# Minibinder substitutions against a DeoR family regulator

The target is a DeoR family transcriptional regulator from Subdoligranulum, possibly a single domain of it. Its site combines a hydrophobic helical surface edged with charges, an acidic N-terminal helix, and a stretch of strand and loop.

Target sequence: MDAEERRSEILHHLSMEGSDTMINMAQTFNVSVRTIYRDIDALSRTYPIRCIRGRYGGGVVYEKESVRLSERHRILLERLSKGLNKQDSKTMQEIMWTLAQVCGW

Starting minibinder: SDEDLTEEEKEARDAKAVQAVFAKFSKSEQTEINGTFMMALHVLAMMAKEEGDKRARRLAEALVRIGRMAFGKDAKLSKWFEEFADKAMN

Folding the sequences together gives this model.
């Protein structure tokens, strides 16, 4: 499993479970804790993922309340929309406008 | 013409069109789009549940349908999106 595939798995896992520890994820993916830390650091630049120290033993939390979407996300969605029929493209534009008002680009 | 197609045939045609565009993205970009759909769906579903926002619900349902079409040829992306969507919408 390459690093990009592992990061996608970690993202999906955290988005579903809400949290995990770096030690547990290192065991799950059979990599060092340092490798998990680098993965989380990379993911946190785009996704609402935060590291917690102390009683979580190096835990990681997916903060769904803090979702922010970037201009890169908007550009990817606009490019994908070129494959949509007229109605779905209009709906996607409405979705993107709504997200811009609520949580930003 | 759309007048001669069943709803299933229209859906298949529409899915093929978006899948053709999706296939042109890199693997990294495809993963980013998948994650973007999940984040967008989370926001819309939360608005639908917490605020009773019927427009947000309609948009969330549409996003689920569009995601199924876009990711439908990639077993892993499709599985991830379906699992997320089920949780987000319920």
């Amino acid at each position: 499993m390459d690093a990009e595939e592992r990061r996608s798995e970690i993202l999906h896992h955290l988005s579903m479970e809400g949290s995990d520890t770096m030690i547990n994820m290192a065991q799950t993916f059979n990599v060092s804790v340092r490798t998990i830390y680098r993965d989380i650091d990379a993911l946190s630049r785009t996704y609402p993922i935060r590291c917690i120290r102390g009683r979580y033993g190096g835990g990681v939390v997916y903060e769904k309340e803090s979702v922010r979407l970037s201009e890169r996300h908007r550009i990817l969605l606009e490019r994908l929309s070129k494959g949509l029929n007229k109605q779905d493209s209009k709906t996607m534009q409405e979705i993107m406008w709504t997200l811009a008002q609520v949580c930003g680009w | 013409s759309d007048e001669d197609l069943t709803e299933e045939e229209k859906e298949a045609r529409d899915a093929k069109a978006v899948q053709a565009v999706f296939a042109k993205f890199s693997k990294s970009e495809q993963t980013e789009i998948n994650g973007t759909f999940m984040m967008a769906l989370h926001v819309l579903a939360m608005m639908a549940k917490e605020e009773g926002d019927k427009r947000a619900r309609r948009l969330a349902e549409a996003l689920v349908r569009i995601g199924r079409m876009a990711f439908g040829k990639d077993a892993k992306l499709s599985k991830w999106f379906e699992e997320f969507a089920d949780k987000a919408m319920n």

Every structure and binding effect here comes from computation, not measurement.

The binder has 90 residues in four helices. Helix 1 lies against target L80 and L84, while helix 2 runs past target L76, L77, V67 and L99. Helix 3 covers target M92 and I95, and helix 4 meets the N-terminal helix. Each candidate is built on, and compared with, the best design so far, called the parent.

## Helix 2 and the flanking helices

The first candidate is F37E/H42Q/L44T/E83L, and predicted affinity falls sharply. No reliable placement on the target emerges, so only the old contacts can be read. In the parent, binder F37 rests against target L77, L80 and M92, and binder L44 against target I95. Putting a carboxylate and a hydroxyl on that nonpolar surface is a plausible cause, though no substitution is isolated.

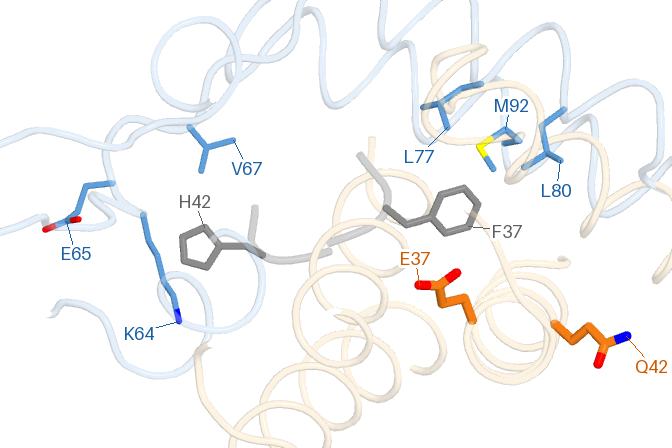
H42Q and F37E laid onto the parent's pose near target K64, V67, L77, L80 and M92, with old side chains gray, new ones orange and target residues blue. The close-ups each come from a single predicted structure, whose polar contacts are dashed; the description keeps to bonds found in a majority of the models.

With E32Q/V43L/R55L/L59M, predicted affinity holds level, and the parent stays. Binder positions 32, 55 and 58 give up their salt bridges to target R72 or E94. Meanwhile binder M59 extends to target T98, and binder L43 keeps target V67 and L99 but leaves V102 and C103. Either those salt bridges contribute little, or new packing offsets them.

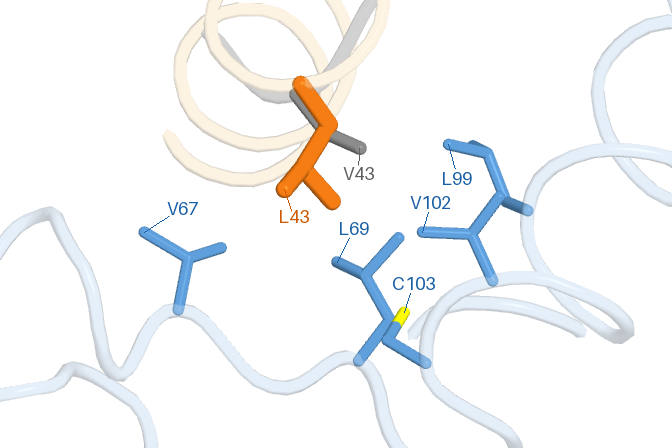
V43L among target V67, L69, L99, V102 and C103.

F37I/L59Q/E83R/F84H leaves the modelled interaction about as strong, so it is not kept. The smaller binder I37 reaches only target L77, and binder H84 has no lasting partner. Binder Q59, however, hydrogen-bonds to target T98, and binder R83 and E50 pair with target E9 and K64, respectively. These polar gains may balance the lost aromatic packing.

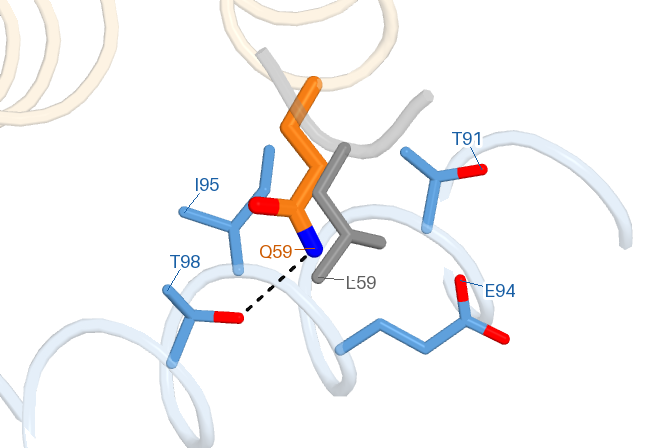
L59Q beside target T91, E94, I95 and T98.

The single substitution H42N makes the modelled interaction much stronger. The histidine hydrogen-bonds to the backbone of target K64, whereas the asparagine bonds to target Y62 while still lying against K64. Nearby, binder M38 gains target L11 and binder M46 gains target K64 and E65, although some packing is lost elsewhere. The compact amide may let helix 2 settle more closely against the strand and loop. This candidate becomes the parent.

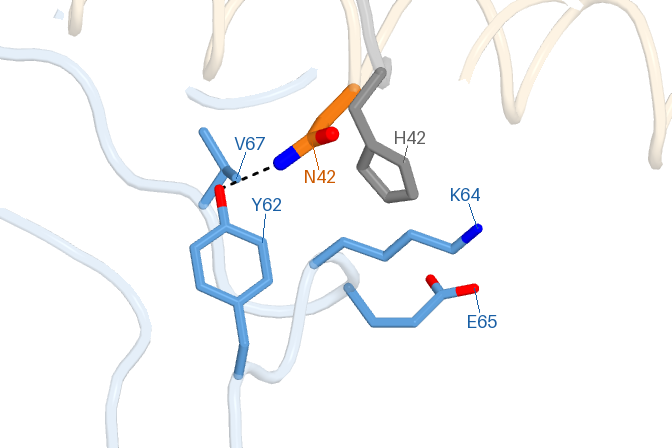
H42N with target Y62, K64, E65 and V67.

## Around target L80 and the N-terminal helix

A70V has no clear effect on predicted affinity and is set aside. Alanine and valine both touch target L80, so the added bulk finds no new partner. Small gains elsewhere, including binder M38 reaching target S15 and Y62, come with binder I66 leaving target L84.

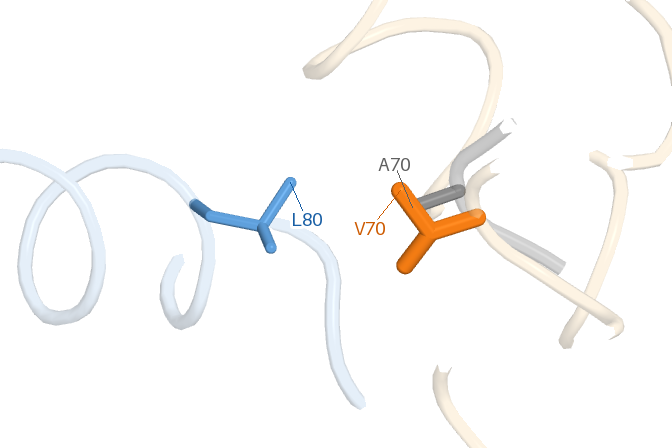
A70V next to target L80.

With K87R, predicted affinity falls, and the parent keeps its lysine. The arginine still lies against target M16 and adds a hydrogen bond to its backbone. The contacts do not explain the decline, a reminder that an extra hydrogen bond need not improve a design.

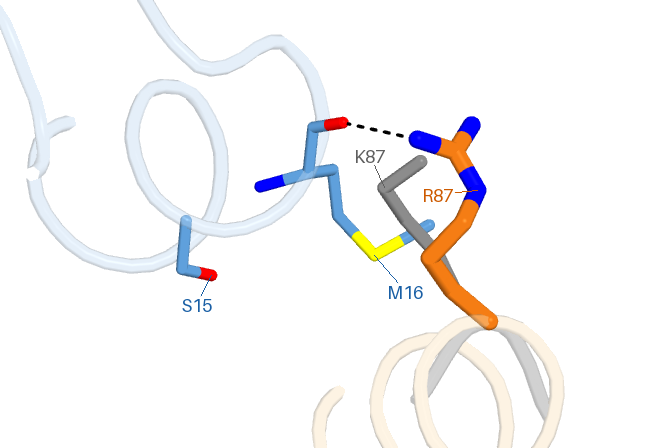
K87R beside target S15 and M16.

The next candidate is T31K/N34H/R55K/A70V, and predicted affinity rises. The contacts offer little explanation: binder K31 only grazes the target, H34 makes no lasting contact, and K55 lacks the arginine's salt bridge to target E94. A positive charge near target E4 and E5 could help at a distance, but that is untested alone. A70V by itself changes little, which points to the other substitutions or their combination. All four pass into the new parent.

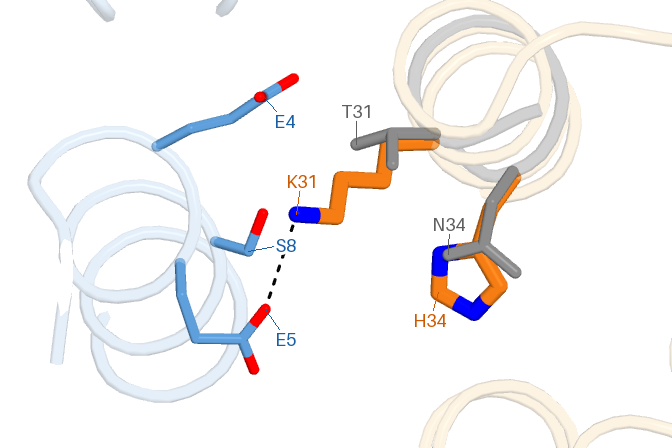
T31K and N34H, shown with target E4, E5 and S8.

## The central surface and its acidic rim

M39E/R65N/W80S/F84L greatly weakens the modelled interaction and is dropped. In the parent, binder M39 nestles among target Y47, P48, V67 and L69. The glutamate keeps only L69 of these, pairing with target R50 but approaching the like-charged target E63. Binder S80 and L84 lose the aromatics' hold on the N-terminal helix, and binder N65 no longer pairs with target D88. The pose shifts, and binder N42 parts from target Y62. Removing several large nonpolar side chains together probably unseats the binder.

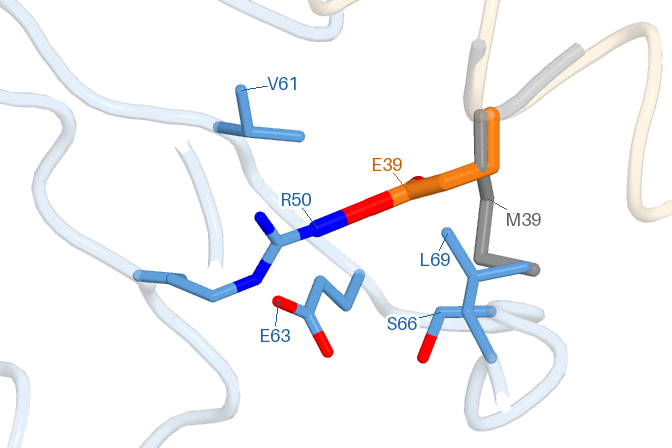
M39E near target R50, E63 and L69, with the parent laid onto the new pose.

Predicted affinity is essentially unchanged by L59E, and the leucine stays. The glutamate still touches target I95 and adds a hydrogen bond to target T98. It also brings negative charge close to target E94, which loses its salt bridge with binder R58. These effects may cancel. Together with the earlier methionine and glutamine, this suggests a tolerant position.

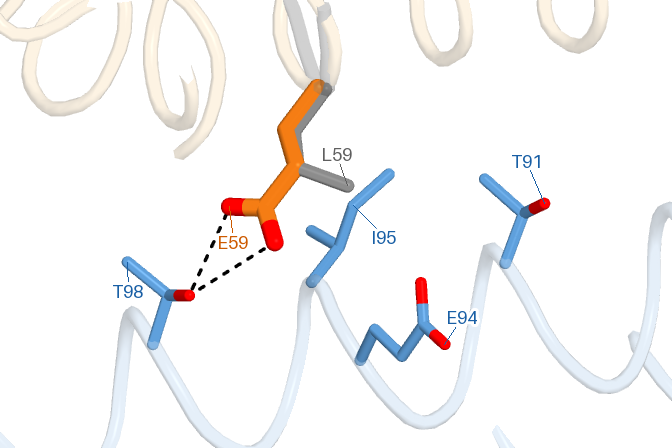
L59E with target T91, E94, I95 and T98.

For A40V/M46E/I66R/K87Y, predicted affinity falls steeply, and the parent stands. Binder E46 loses the methionine's packing against target K64 and E65. Binder R66 forms a salt bridge to target D88, but gives up target M92, while binder R65 loses its own bridge to D88. Binder V40 keeps target L99, and binder Y87 adds a hydrogen bond to target K64. Replacing nonpolar packing with charges may be the cost, along with binder N42 switching from target Y62 to the K64 backbone.

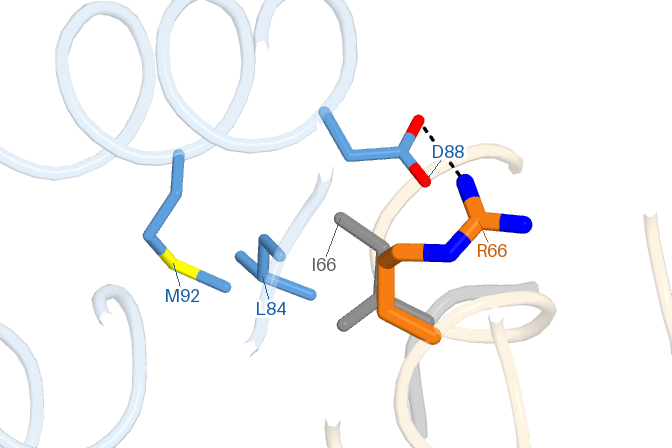
I66R among target L84, D88 and M92.

## Along the target's N-terminal helix

S28R makes little difference to the modelled interaction and is not adopted. The serine only brushes target E4, whereas the arginine forms a salt bridge with it. Such a pair may gain little over the contacts that both charges would otherwise make with water.

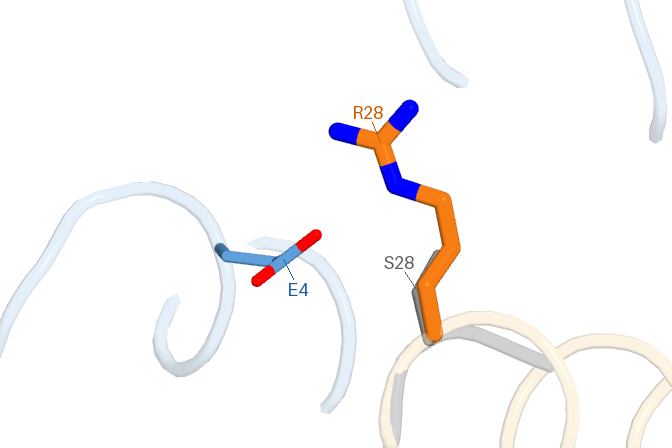
S28R beside target E4.

With K31E/F37L/E83D/F84H, the modelled interaction gets much weaker, so the parent is retained. Binder E31 places an acid near target E4. Binder L37 and H84 only skim the target where the phenylalanines pack against it, although binder D83 preserves the hydrogen bond to target H12. Binder N42 again loses target Y62. Since F84H and a smaller residue at 37 are tolerated in an earlier candidate, the damage probably depends on this combination or this parent.

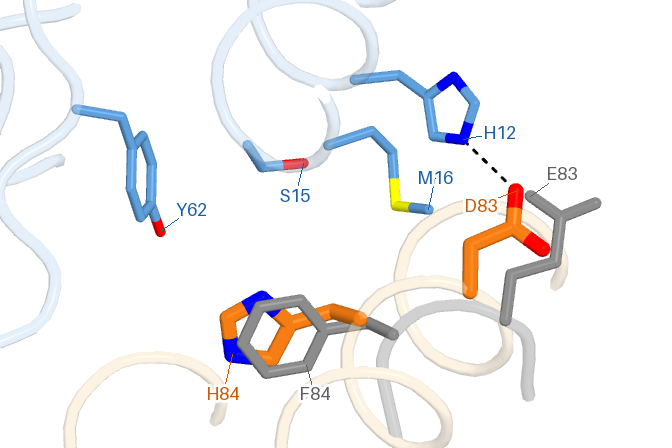
E83D and F84H near target H12, S15, M16 and Y62.

## The target loops around N85 and K64

V18R/V21K/K31I/K76H lowers predicted affinity and is not carried forward. The parent's valines both cover target L80, and binder V18 also meets target L84 and makes a backbone hydrogen bond with target G83. The long, charged replacements lose those contacts, and binder D14 leaves target N85. Binder H76 also forfeits the lysine's salt bridges to target E5 and E9, while binder I31 rests against target E4 with no complementary charge. Either region could account for the decline.

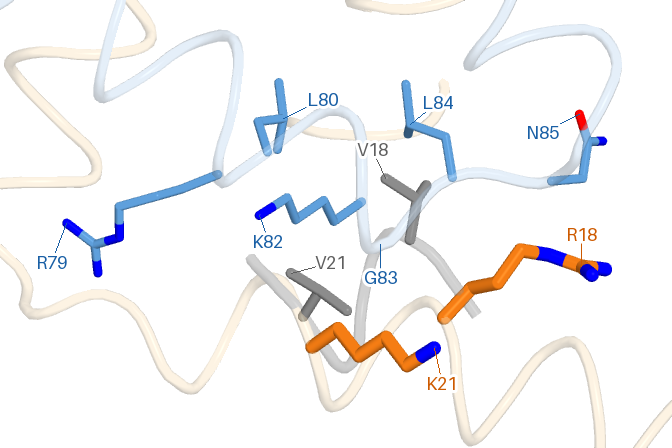
V18R and V21K facing target L80, G83, L84 and N85.

After R65Q, predicted affinity stays about the same, and the parent keeps its arginine. The salt bridge to target D88 disappears, and the glutamine finds no replacement. Because this substitution is made alone, it is good evidence that the bridge adds little in this parent.

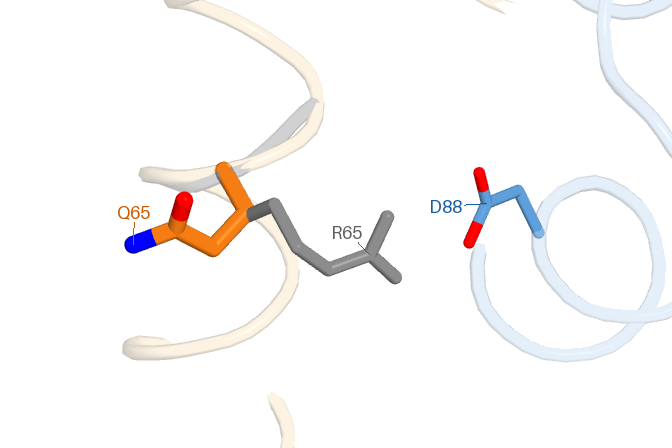
R65Q near target D88.

V18L/K31N/M46L/M69R leaves the modelled interaction at a similar strength, and the parent is unchanged. Binder L18 lacks the backbone hydrogen bond but, unlike arginine, preserves packing with target L80, G83 and L84. Binder L46 keeps the methionine's partners, and binder N31 remains at the fringe. Binder R69 adds a salt bridge to target D88, with no net benefit for the set.

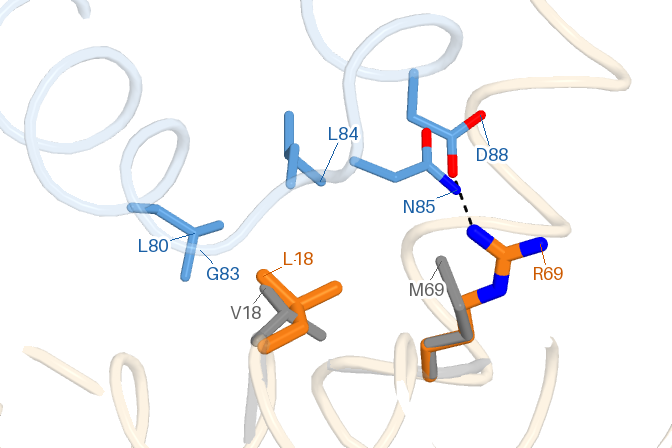
V18L and M69R with target L80, G83, L84 and D88.

On its own, M46L neither raises nor lowers predicted affinity appreciably, and the methionine stays. Leucine lies against target K64 and E65 just as methionine does. Since glutamate loses these contacts, the position seems to suit a nonpolar side chain resting on the carbon-rich stems of those charged residues.

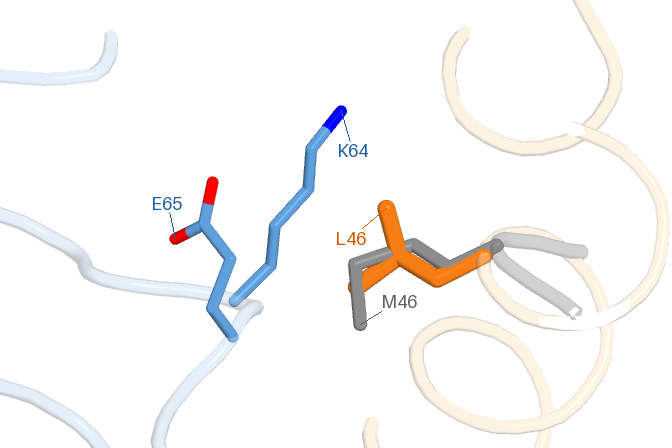
M46L against target K64 and E65.

## The whole interface

The best design overall is T31K/N34H/H42N/R55K/A70V, with predicted affinity far above that of the start.

Final sequence: SDEDLTEEEKEARDAKAVQAVFAKFSKSEQKEIHGTFMMALNVLAMMAKEEGDKKARRLAEALVRIGRMVFGKDAKLSKWFEEFADKAMN

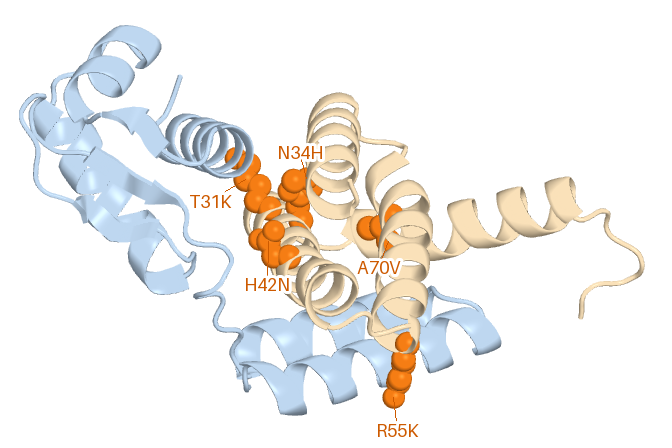
The final complex, with the target pale blue, the binder pale orange and side chains that differ from the start as orange spheres.

The predictions favor asparagine at binder position 42, within hydrogen-bonding reach of target Y62. It is the only substitution shown to help by itself, and that bond is missing from every later candidate whose predicted affinity falls sharply.

Around it, they favor broad nonpolar coverage. That means valine or leucine at binder 18 and valine at 21 over target L80, methionine at binder 39 beside target Y47 and V67, methionine or leucine at binder 46, and isoleucine at binder 66 against target M92. Binder F37, L44, W80 and F84 are prudent to keep, as is binder K76 facing target E5 and E9. Most of these preferences are inferred from grouped substitutions, and one combination does tolerate losing both phenylalanines.

Binder positions 28, 59 and 65 allow more freedom, and adding or removing a salt bridge at the rim tends to leave predicted affinity level. What the predictions disfavor is combining substitutions that put charges on the nonpolar positions, strip aromatic packing, or bring an acid close to the target's already acidic N-terminal helix.